The binder, a nanobody, covers a surface of a DUF2218 domain-containing protein from Actinomycetes that runs from the end of a helix along an exposed, acidic strand and onto the neighbouring strands.

Target sequence: MESRSQITTERSARYVKQLCEHLGRRIEAEWDQGGGRLTFAFGTCELQATPGALTLHARAGDEESLARIEDVVGRHLERFGGRDELVVTWQRDGQSAGP

Starting binder: QVQLVESGGGPVEAGGSLRLSCAASGRTFSTYSMAWFRQAPGKEREFLSVLFRGGDNPSIADSVKGRFTMSRDPAKITVYLQMNGLKPEDTAVYYCAARKPKRSVYGRSPENYDDWGQGTQVTVSS

Backbone model:
């Protein structure tokens, strides 16, 4: 199961570093200026840092695990990005806006 | 521990393209992050790209973004570096490197990679 988020920010690389350093105290976390990858016991989250955007891609084996990743990653980014008023909104695969 | 063998280097004219391959032995790519570096004469190793363990989206250095891409063959233990629009300043020995994931690891530092290939020479003529 997969979920994605795209966040408009000029600080994408900074947030990748903050998130991966913070969570990397407990889990596998790799990062650089272009992105990162978090590995939880219950799934993964890939991050891509591009000019003006931070893209998130979460994967898990079931809905409960996916929701945990969305919650952990989303709440941490919103806390780190309080000055930027970041809002992390997730879109699950198979969701569409219609035809 | 992974043994790495690069191939696909050689002479090429400016504006041309090359595809480098890195064949791995030992454990599968599912347990390693893979990266490309290069080293020009008299310079330190330069990061080019990395695929984090299990990831599909390479991180690419700004200096080669838009010209170089990295990929892997999921059916084989092979990563590729596709190089387009080659310039004489791209002349270097190109290295494949591998590391196991760790807590809080910065992916662009060569000291964070445990296994290295012997390198393949790329020479771009004007």
């Amino acid at each position: 199961m997969e979920s994605r988020s795209q966040i408009t920010t000029e600080r994408s690389a900074r947030y990748v570093k903050q998130l991966c350093e913070h969570l990397g105290r407990r889990i596998e976390a790799e990062w650089d200026q272009g992105g990162g990858r978090l590995t939880f016991a219950f799934g993964t989250c890939e991050l891509q840092a591009t000019p003006g955007a931070l893209t998130l891609h979460a994967r898990a084996g079931d809905e409960e695990s996916l929701a945990r990743i969305e919650d952990v990653v989303g709440r941490h980014l919103e806390r780190f990005g309080g000055r930027d008023e970041l809002v992390v909104t997730w879109q699950r695969d198979g969701q569409s806006a219609g035809p | 521990q992974v043994q790495l063998v690069e191939s696909g280097g050689g002479p090429v004219e400016a504006g041309g393209s090359l595809r480098l391959s890195c064949a791995a032995s030992g454990r599968t790519f599912s347990t390693y992050s893979m990266a490309w570096f290069r080293q020009a004469p008299g310079k330190e190793r330069e990061f080019l790209s990395v695929l984090f363990r299990g990831g599909d989206n390479p991180s690419i250095a700004d200096s080669v973004k838009g010209r170089f891409t990295m990929s892997r063959d999921p059916a084989k233990i092979t990563v590729y570096l596709q190089m387009n629009g080659l310039k004489p300043e791209d002349t270097a020995v190109y290295y494949c490197a591998a590391r196991k994931p760790k807590r809080s690891v910065y992916g662009r530092s060569p000291e964070n990679y445990d296994d290295w290939g012997q390198g393949t020479q790329v020479t771009v003529s004007s």

All structures and effects on binding are presumably reasonable estimates from computation, and none has been measured. Numbering is sequential along each chain, not by an antibody scheme.

At the start, the binder's CDR3 pairs backbone to backbone with target A29 and W31, CDR2 lies across the sheet from E30 to Q48, and CDR1 reaches target E30. Each round makes replacements in the template, the best binder so far, and is compared with it.

In round 1, S59R/R103D weakens predicted affinity. Binder R59 trades serine's hydrogen bond to target D32 for a salt bridge. In CDR3, R103 hydrogen-bonds to the backbone of target R25 and R26, whereas D103 hardly reaches the target, and two backbone bonds to target A29 disappear. Aspartate probably suits the carbonyls at a helix end poorly, though the two replacements cannot be separated.

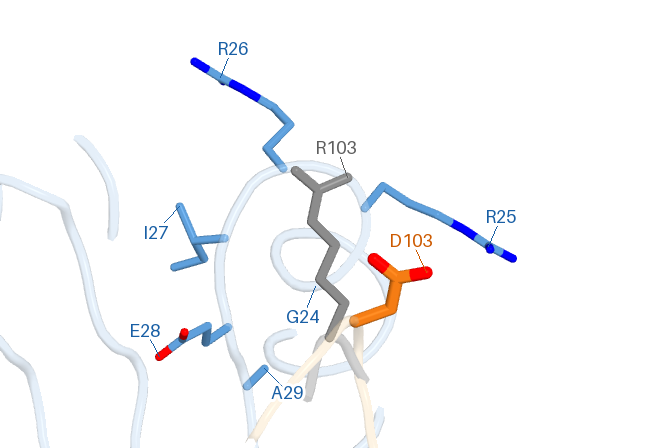
R103D near target G24 to A29, with the old side chain in gray, the new one in orange and target residues in blue. These views use one predicted model apiece and draw its polar contacts as dashes; the text goes by what most predictions agree on, which may be fewer bonds.

In round 2, the S33D/G55R variant's predicted affinity falls sharply. No reliable complex emerges. The template's S33 hydrogen-bonds to target E30, so aspartate there may bring two acids together, while arginine at binder position 55 would lie near target R37 as well as E46.

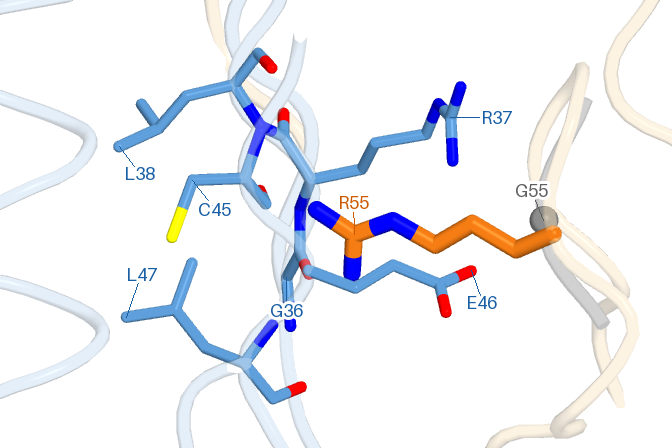
G55R laid onto the earlier pose, near target G36, R37 and E46.

In round 3, S104A yields a binder predicted to be tighter, and it becomes the template. Like the serine, binder A104 rests against target G24 and forms a backbone bond with A29. These unchanged contacts do not explain the gain, although the hydroxyl appears dispensable.

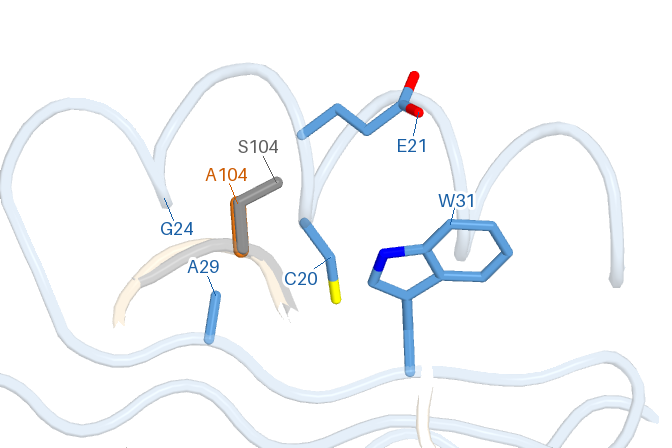
S104A beside target G24, A29 and W31.

In round 4, F52L greatly weakens predicted affinity. The binder's F52 lies over target E30, W31, G35, G36 and R37, and with leucine the binder cannot be placed with confidence. The target's glycines leave a flat patch of backbone exposed, which a ring probably covers better than a branched chain.

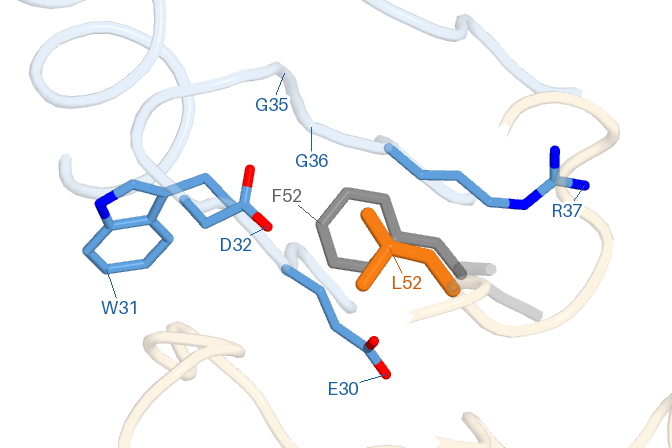
F52L with target E30, W31, G35, G36 and R37.

In round 5, the G54N/D56L variant's computed affinity decreases. Binder N54 gains a hydrogen bond to target E46 but lacks the glycine's backbone bond to R37, which binder R53 also loses. L56 removes an acid from beside target E46, yet gives up a salt bridge with target R59 and makes only marginal contact. The losses apparently outweigh the gains.

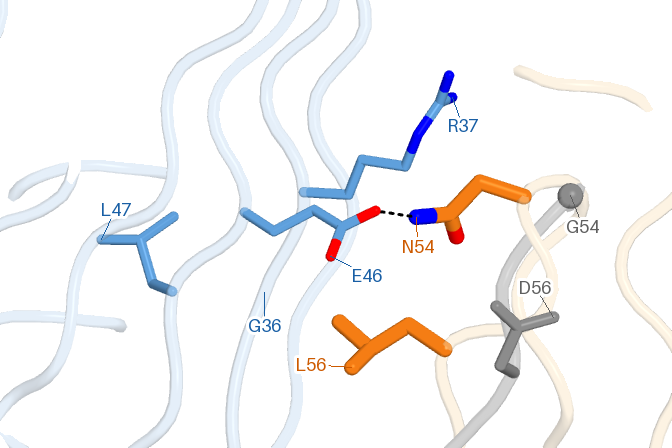
G54N and D56L near target R37 and E46, with the old binder laid onto the new pose.

In round 6, N57H/V105Y gives a much looser binder in the prediction. The template's N57 hydrogen-bonds to target E46 and Q48, while H57 only leans on Q48. Binder Y105 keeps the backbone pairing and adds a hydrogen bond to target E30, but binder R99 loses its salt bridge to that residue, perhaps through competition.

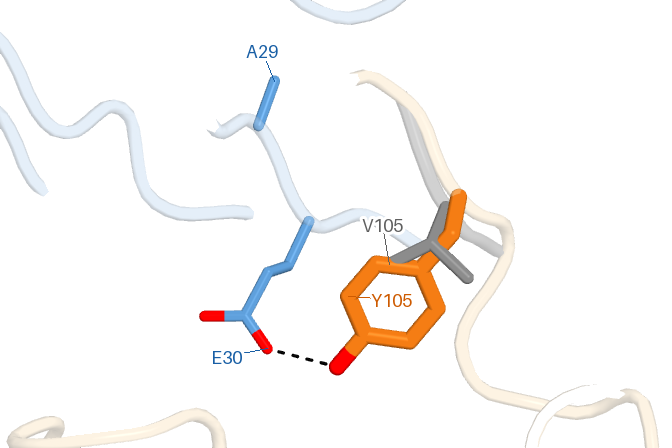
V105Y beside target A29 and E30.

In round 7, G55M/R99Y improves predicted affinity, and both replacements are carried forward. Binder M55 lies against target R37 and E46, which the glycine only grazes. Y99 exchanges the salt bridge with target E30 for a hydrogen bond and stays packed against it. Either could account for the gain, and E30 evidently does not require a charged partner here.

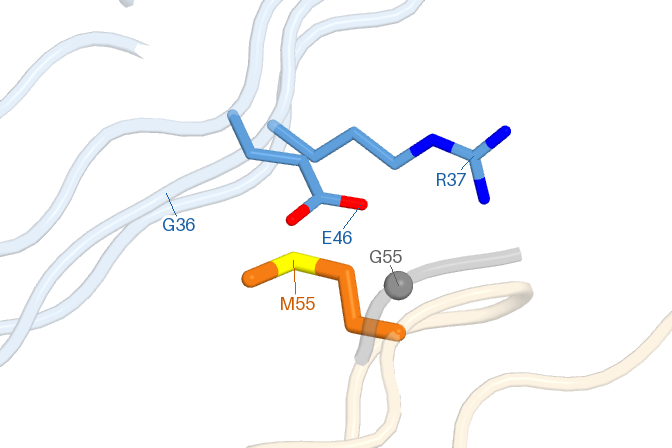
G55M beside target G36, R37 and E46.

In round 8, the F52L/Y106L variant's expected affinity drops. Binder L52 still touches target E30, W31 and G36 but no longer D32. L106 retains only W31, losing the tyrosine's contact with target D32 and its hydrogen bond to Q33. Both leucines seem to cover less of the strand than the rings they replace.

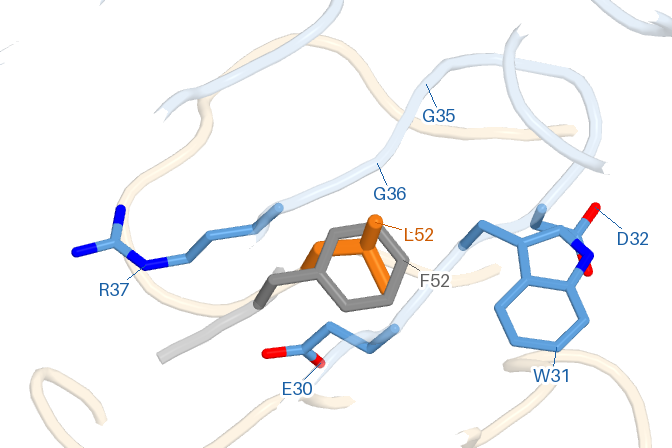
F52L with target E30, W31, D32 and G36.

In round 9, S33N/G54A produces a binder predicted to be far looser. No dependable pose is found, so the cause is uncertain. Asparagine may not reproduce the hydrogen bond from binder S33 to target E30, and alanine may restrict the CDR2 turn near target R37 and E46.

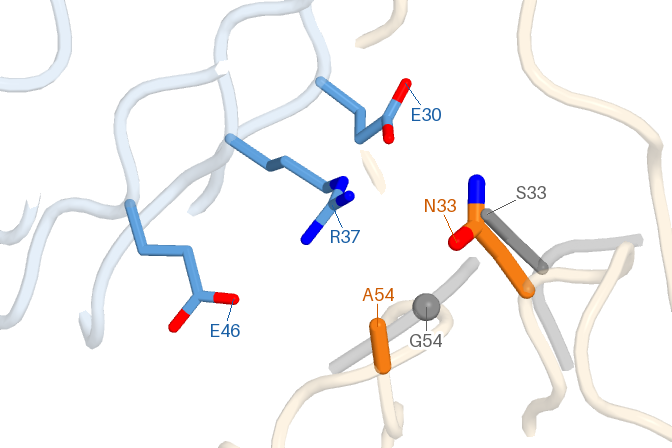
S33N and G54A with target E30, R37 and E46.

In round 10, F52S/V105N severely weakens modelled affinity. Again the complex is not reliably defined. Serine would leave much of the patch under binder F52 uncovered. Asparagine favors strand geometry less than valine does, which could disturb the pairing of binder position 105 with target A29 and W31.

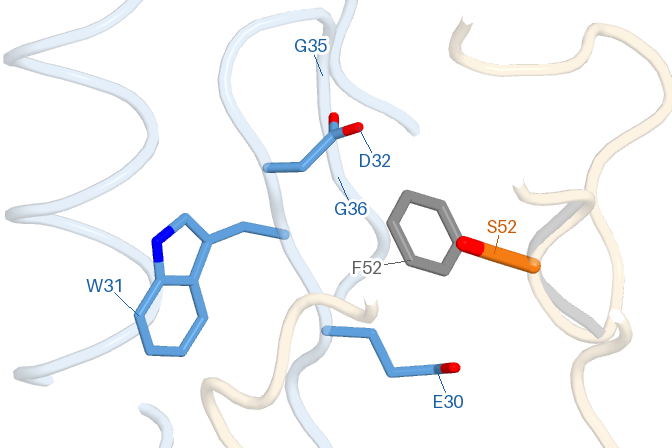
F52S laid onto the earlier pose, over target E30, W31, D32, G35 and G36.

In round 11, the R53N/K102H variant's predicted affinity decreases steeply. The binder has no well-defined position. The template's R53 forms a salt bridge with target E28, which asparagine cannot make, and this may matter more than the nearby like charge of target R37. Binder K102 bonds to target A29 through its backbone, so the part played by histidine is unclear.

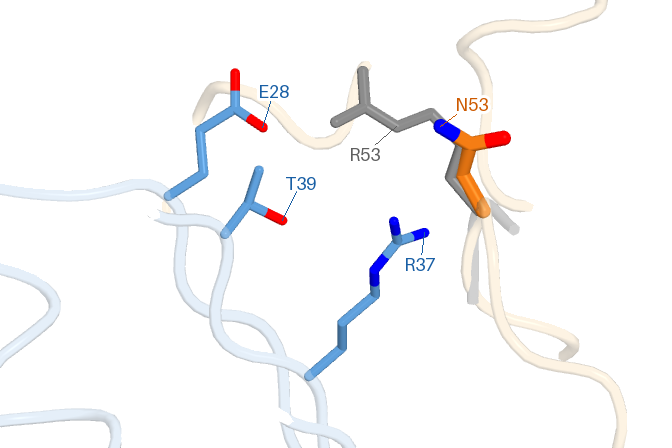
R53N laid onto the earlier pose, near target E28, R37 and T39.

In round 12, S59K alone makes the binder much looser by prediction. Binder K59 lies against target D32 and G35 but loses the serine's hydrogen bond without forming a salt bridge, and binder F52 loses contact with D32. Together with round 1, this suggests that a short hydroxyl fits here better than a long basic chain.

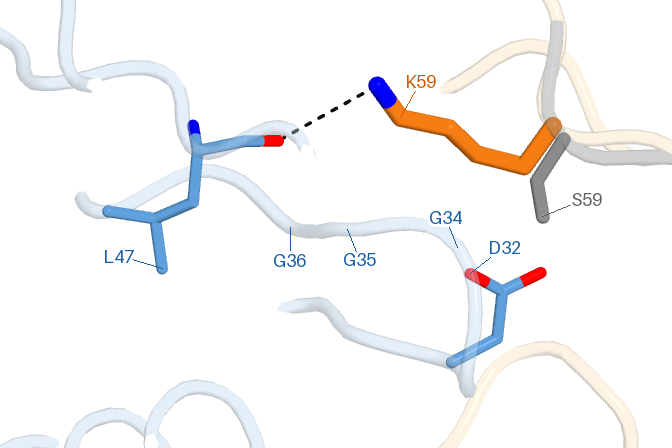
S59K beside target D32, G34 and G35.

In round 13, A104G/G107A strengthens predicted affinity, and the pair enters the template. Binder positions 104 and 107 keep their backbone bonds to target A29 and W31, although G104 no longer touches target G24. Binder F52 gains contact with target G35, and S59 adds a hydrogen bond to the backbone of target G34. The binder may seat better on this turn, but neither replacement can be credited alone.

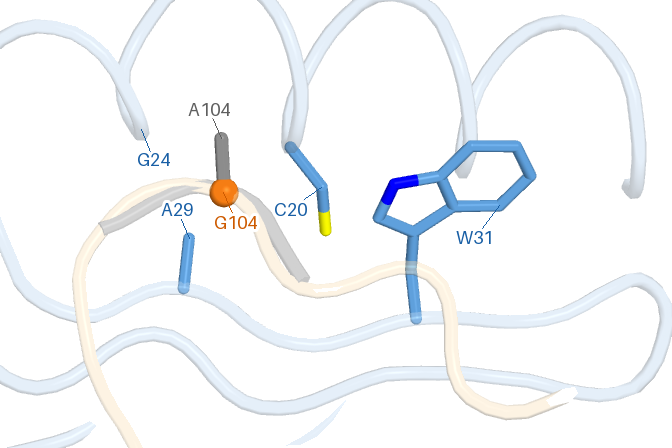
A104G near target G24, A29 and W31.

In round 14, the V105I/R108Y variant's computed affinity is greatly reduced. Binder I105 preserves the backbone pairing but loses contact with target E30. Y108 merely rests on target Q33, without the arginine's hydrogen bond to it or its salt bridge with D32. Losing these polar links is a plausible cause, though isoleucine may contribute.

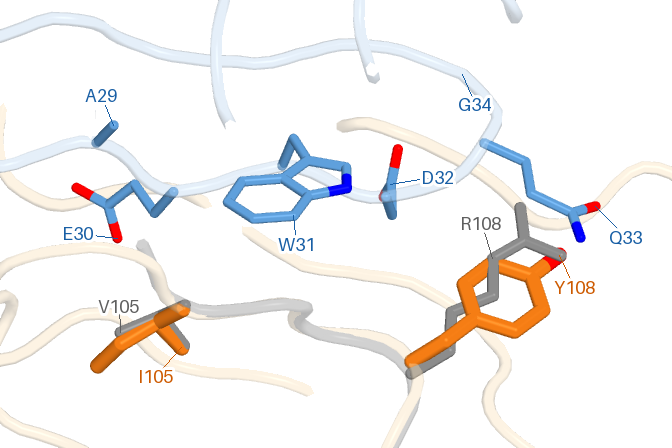
V105I and R108Y along target A29 to G34.

In round 15, F52R/Y106W yields a far weaker predicted binder. No trustworthy pose results. Arginine at binder position 52 could in principle pair with target E30 or D32, but it would replace the flat hydrophobic ring and lie near target R37. Tryptophan lacks the hydroxyl with which binder Y106 probably bonds to target Q33.

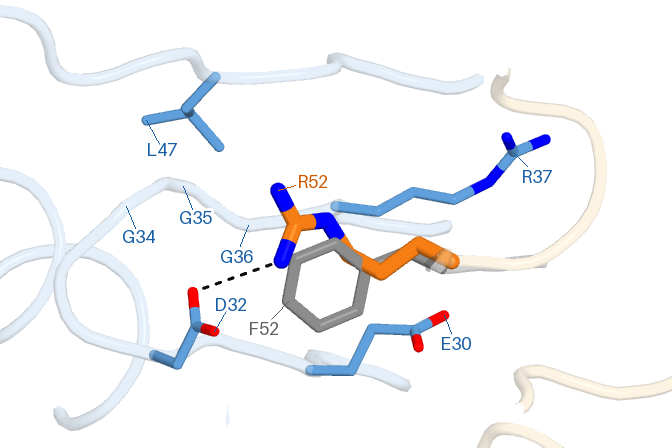
F52R near target E30, D32, G36 and R37.

In round 16, F52L, now on the updated template, lowers predicted affinity. Binder L52 keeps target E30 and G36 but loses W31, D32 and G35, and binder S59 loses its contacts with target G34. The penalty is smaller than in round 4 but again points to a preference for the ring.

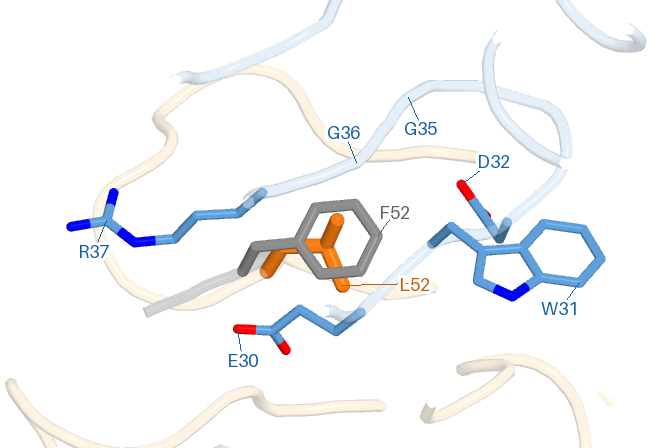
F52L over target E30, W31, D32, G35 and G36.

In round 17, the Y99H/G104D variant's modelled affinity declines. Binder H99 keeps the hydrogen bond and packing with target E30. D104 adds a hydrogen bond to target W31 and touches G24 and E21. Placing an acid against target E21 may cost more than the new contacts return, although the histidine could share responsibility.

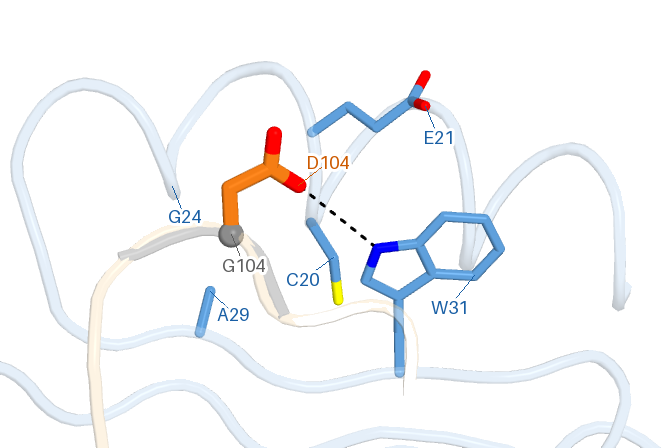
G104D near target E21, G24, A29 and W31.

The best design is the template from round 13, which differs from the start by G55M/R99Y/S104G/G107A. It is predicted to bind far better than the starting binder, with a confidently modelled interface.

Final binder: QVQLVESGGGPVEAGGSLRLSCAASGRTFSTYSMAWFRQAPGKEREFLSVLFRGMDNPSIADSVKGRFTMSRDPAKITVYLQMNGLKPEDTAVYYCAAYKPKRGVYARSPENYDDWGQGTQVTVSS

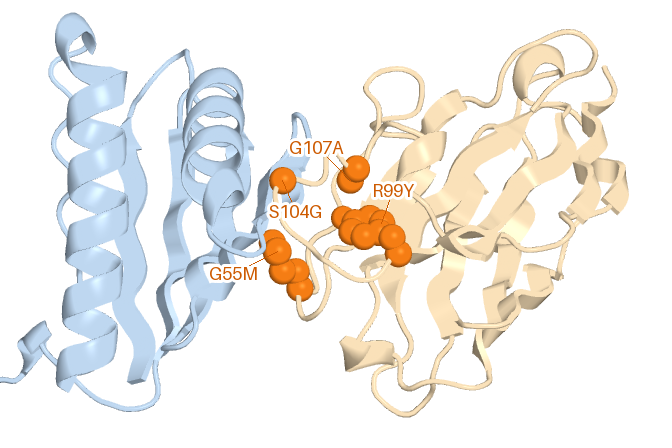
The final complex, with the target in pale blue, the binder in pale orange and the side chains that differ from the start as orange spheres.

The predictions favor a binder whose CDR3 pairs with the target strand at A29 and W31, through the backbone of positions 102, 104, 105 and 107. Position 104 does best with a very small side chain, and the best design has valine at 105 and alanine at 107. The clearest side-chain preference is for phenylalanine at binder position 52, covering the flat patch between target E30 and G36.

Around this core, the favored binder meets target E30 with the hydroxyls of S33 and Y99, D32 with S59 and R108, and Q33 with Y106 and R108. Binder R53 pairs with target E28, R103 bonds to the helix end, and M55 rests on target E46. Most of these assignments rest on paired replacements and are less certain.

Single replacements argue against leucine at binder position 52 and lysine at 59. Paired ones also discourage acids at 33, 103 and 104, side chains at 54, and removal of the arginines at 53 and 108. Despite the acidic surface, no variant that adds a positive side chain is predicted to bind better.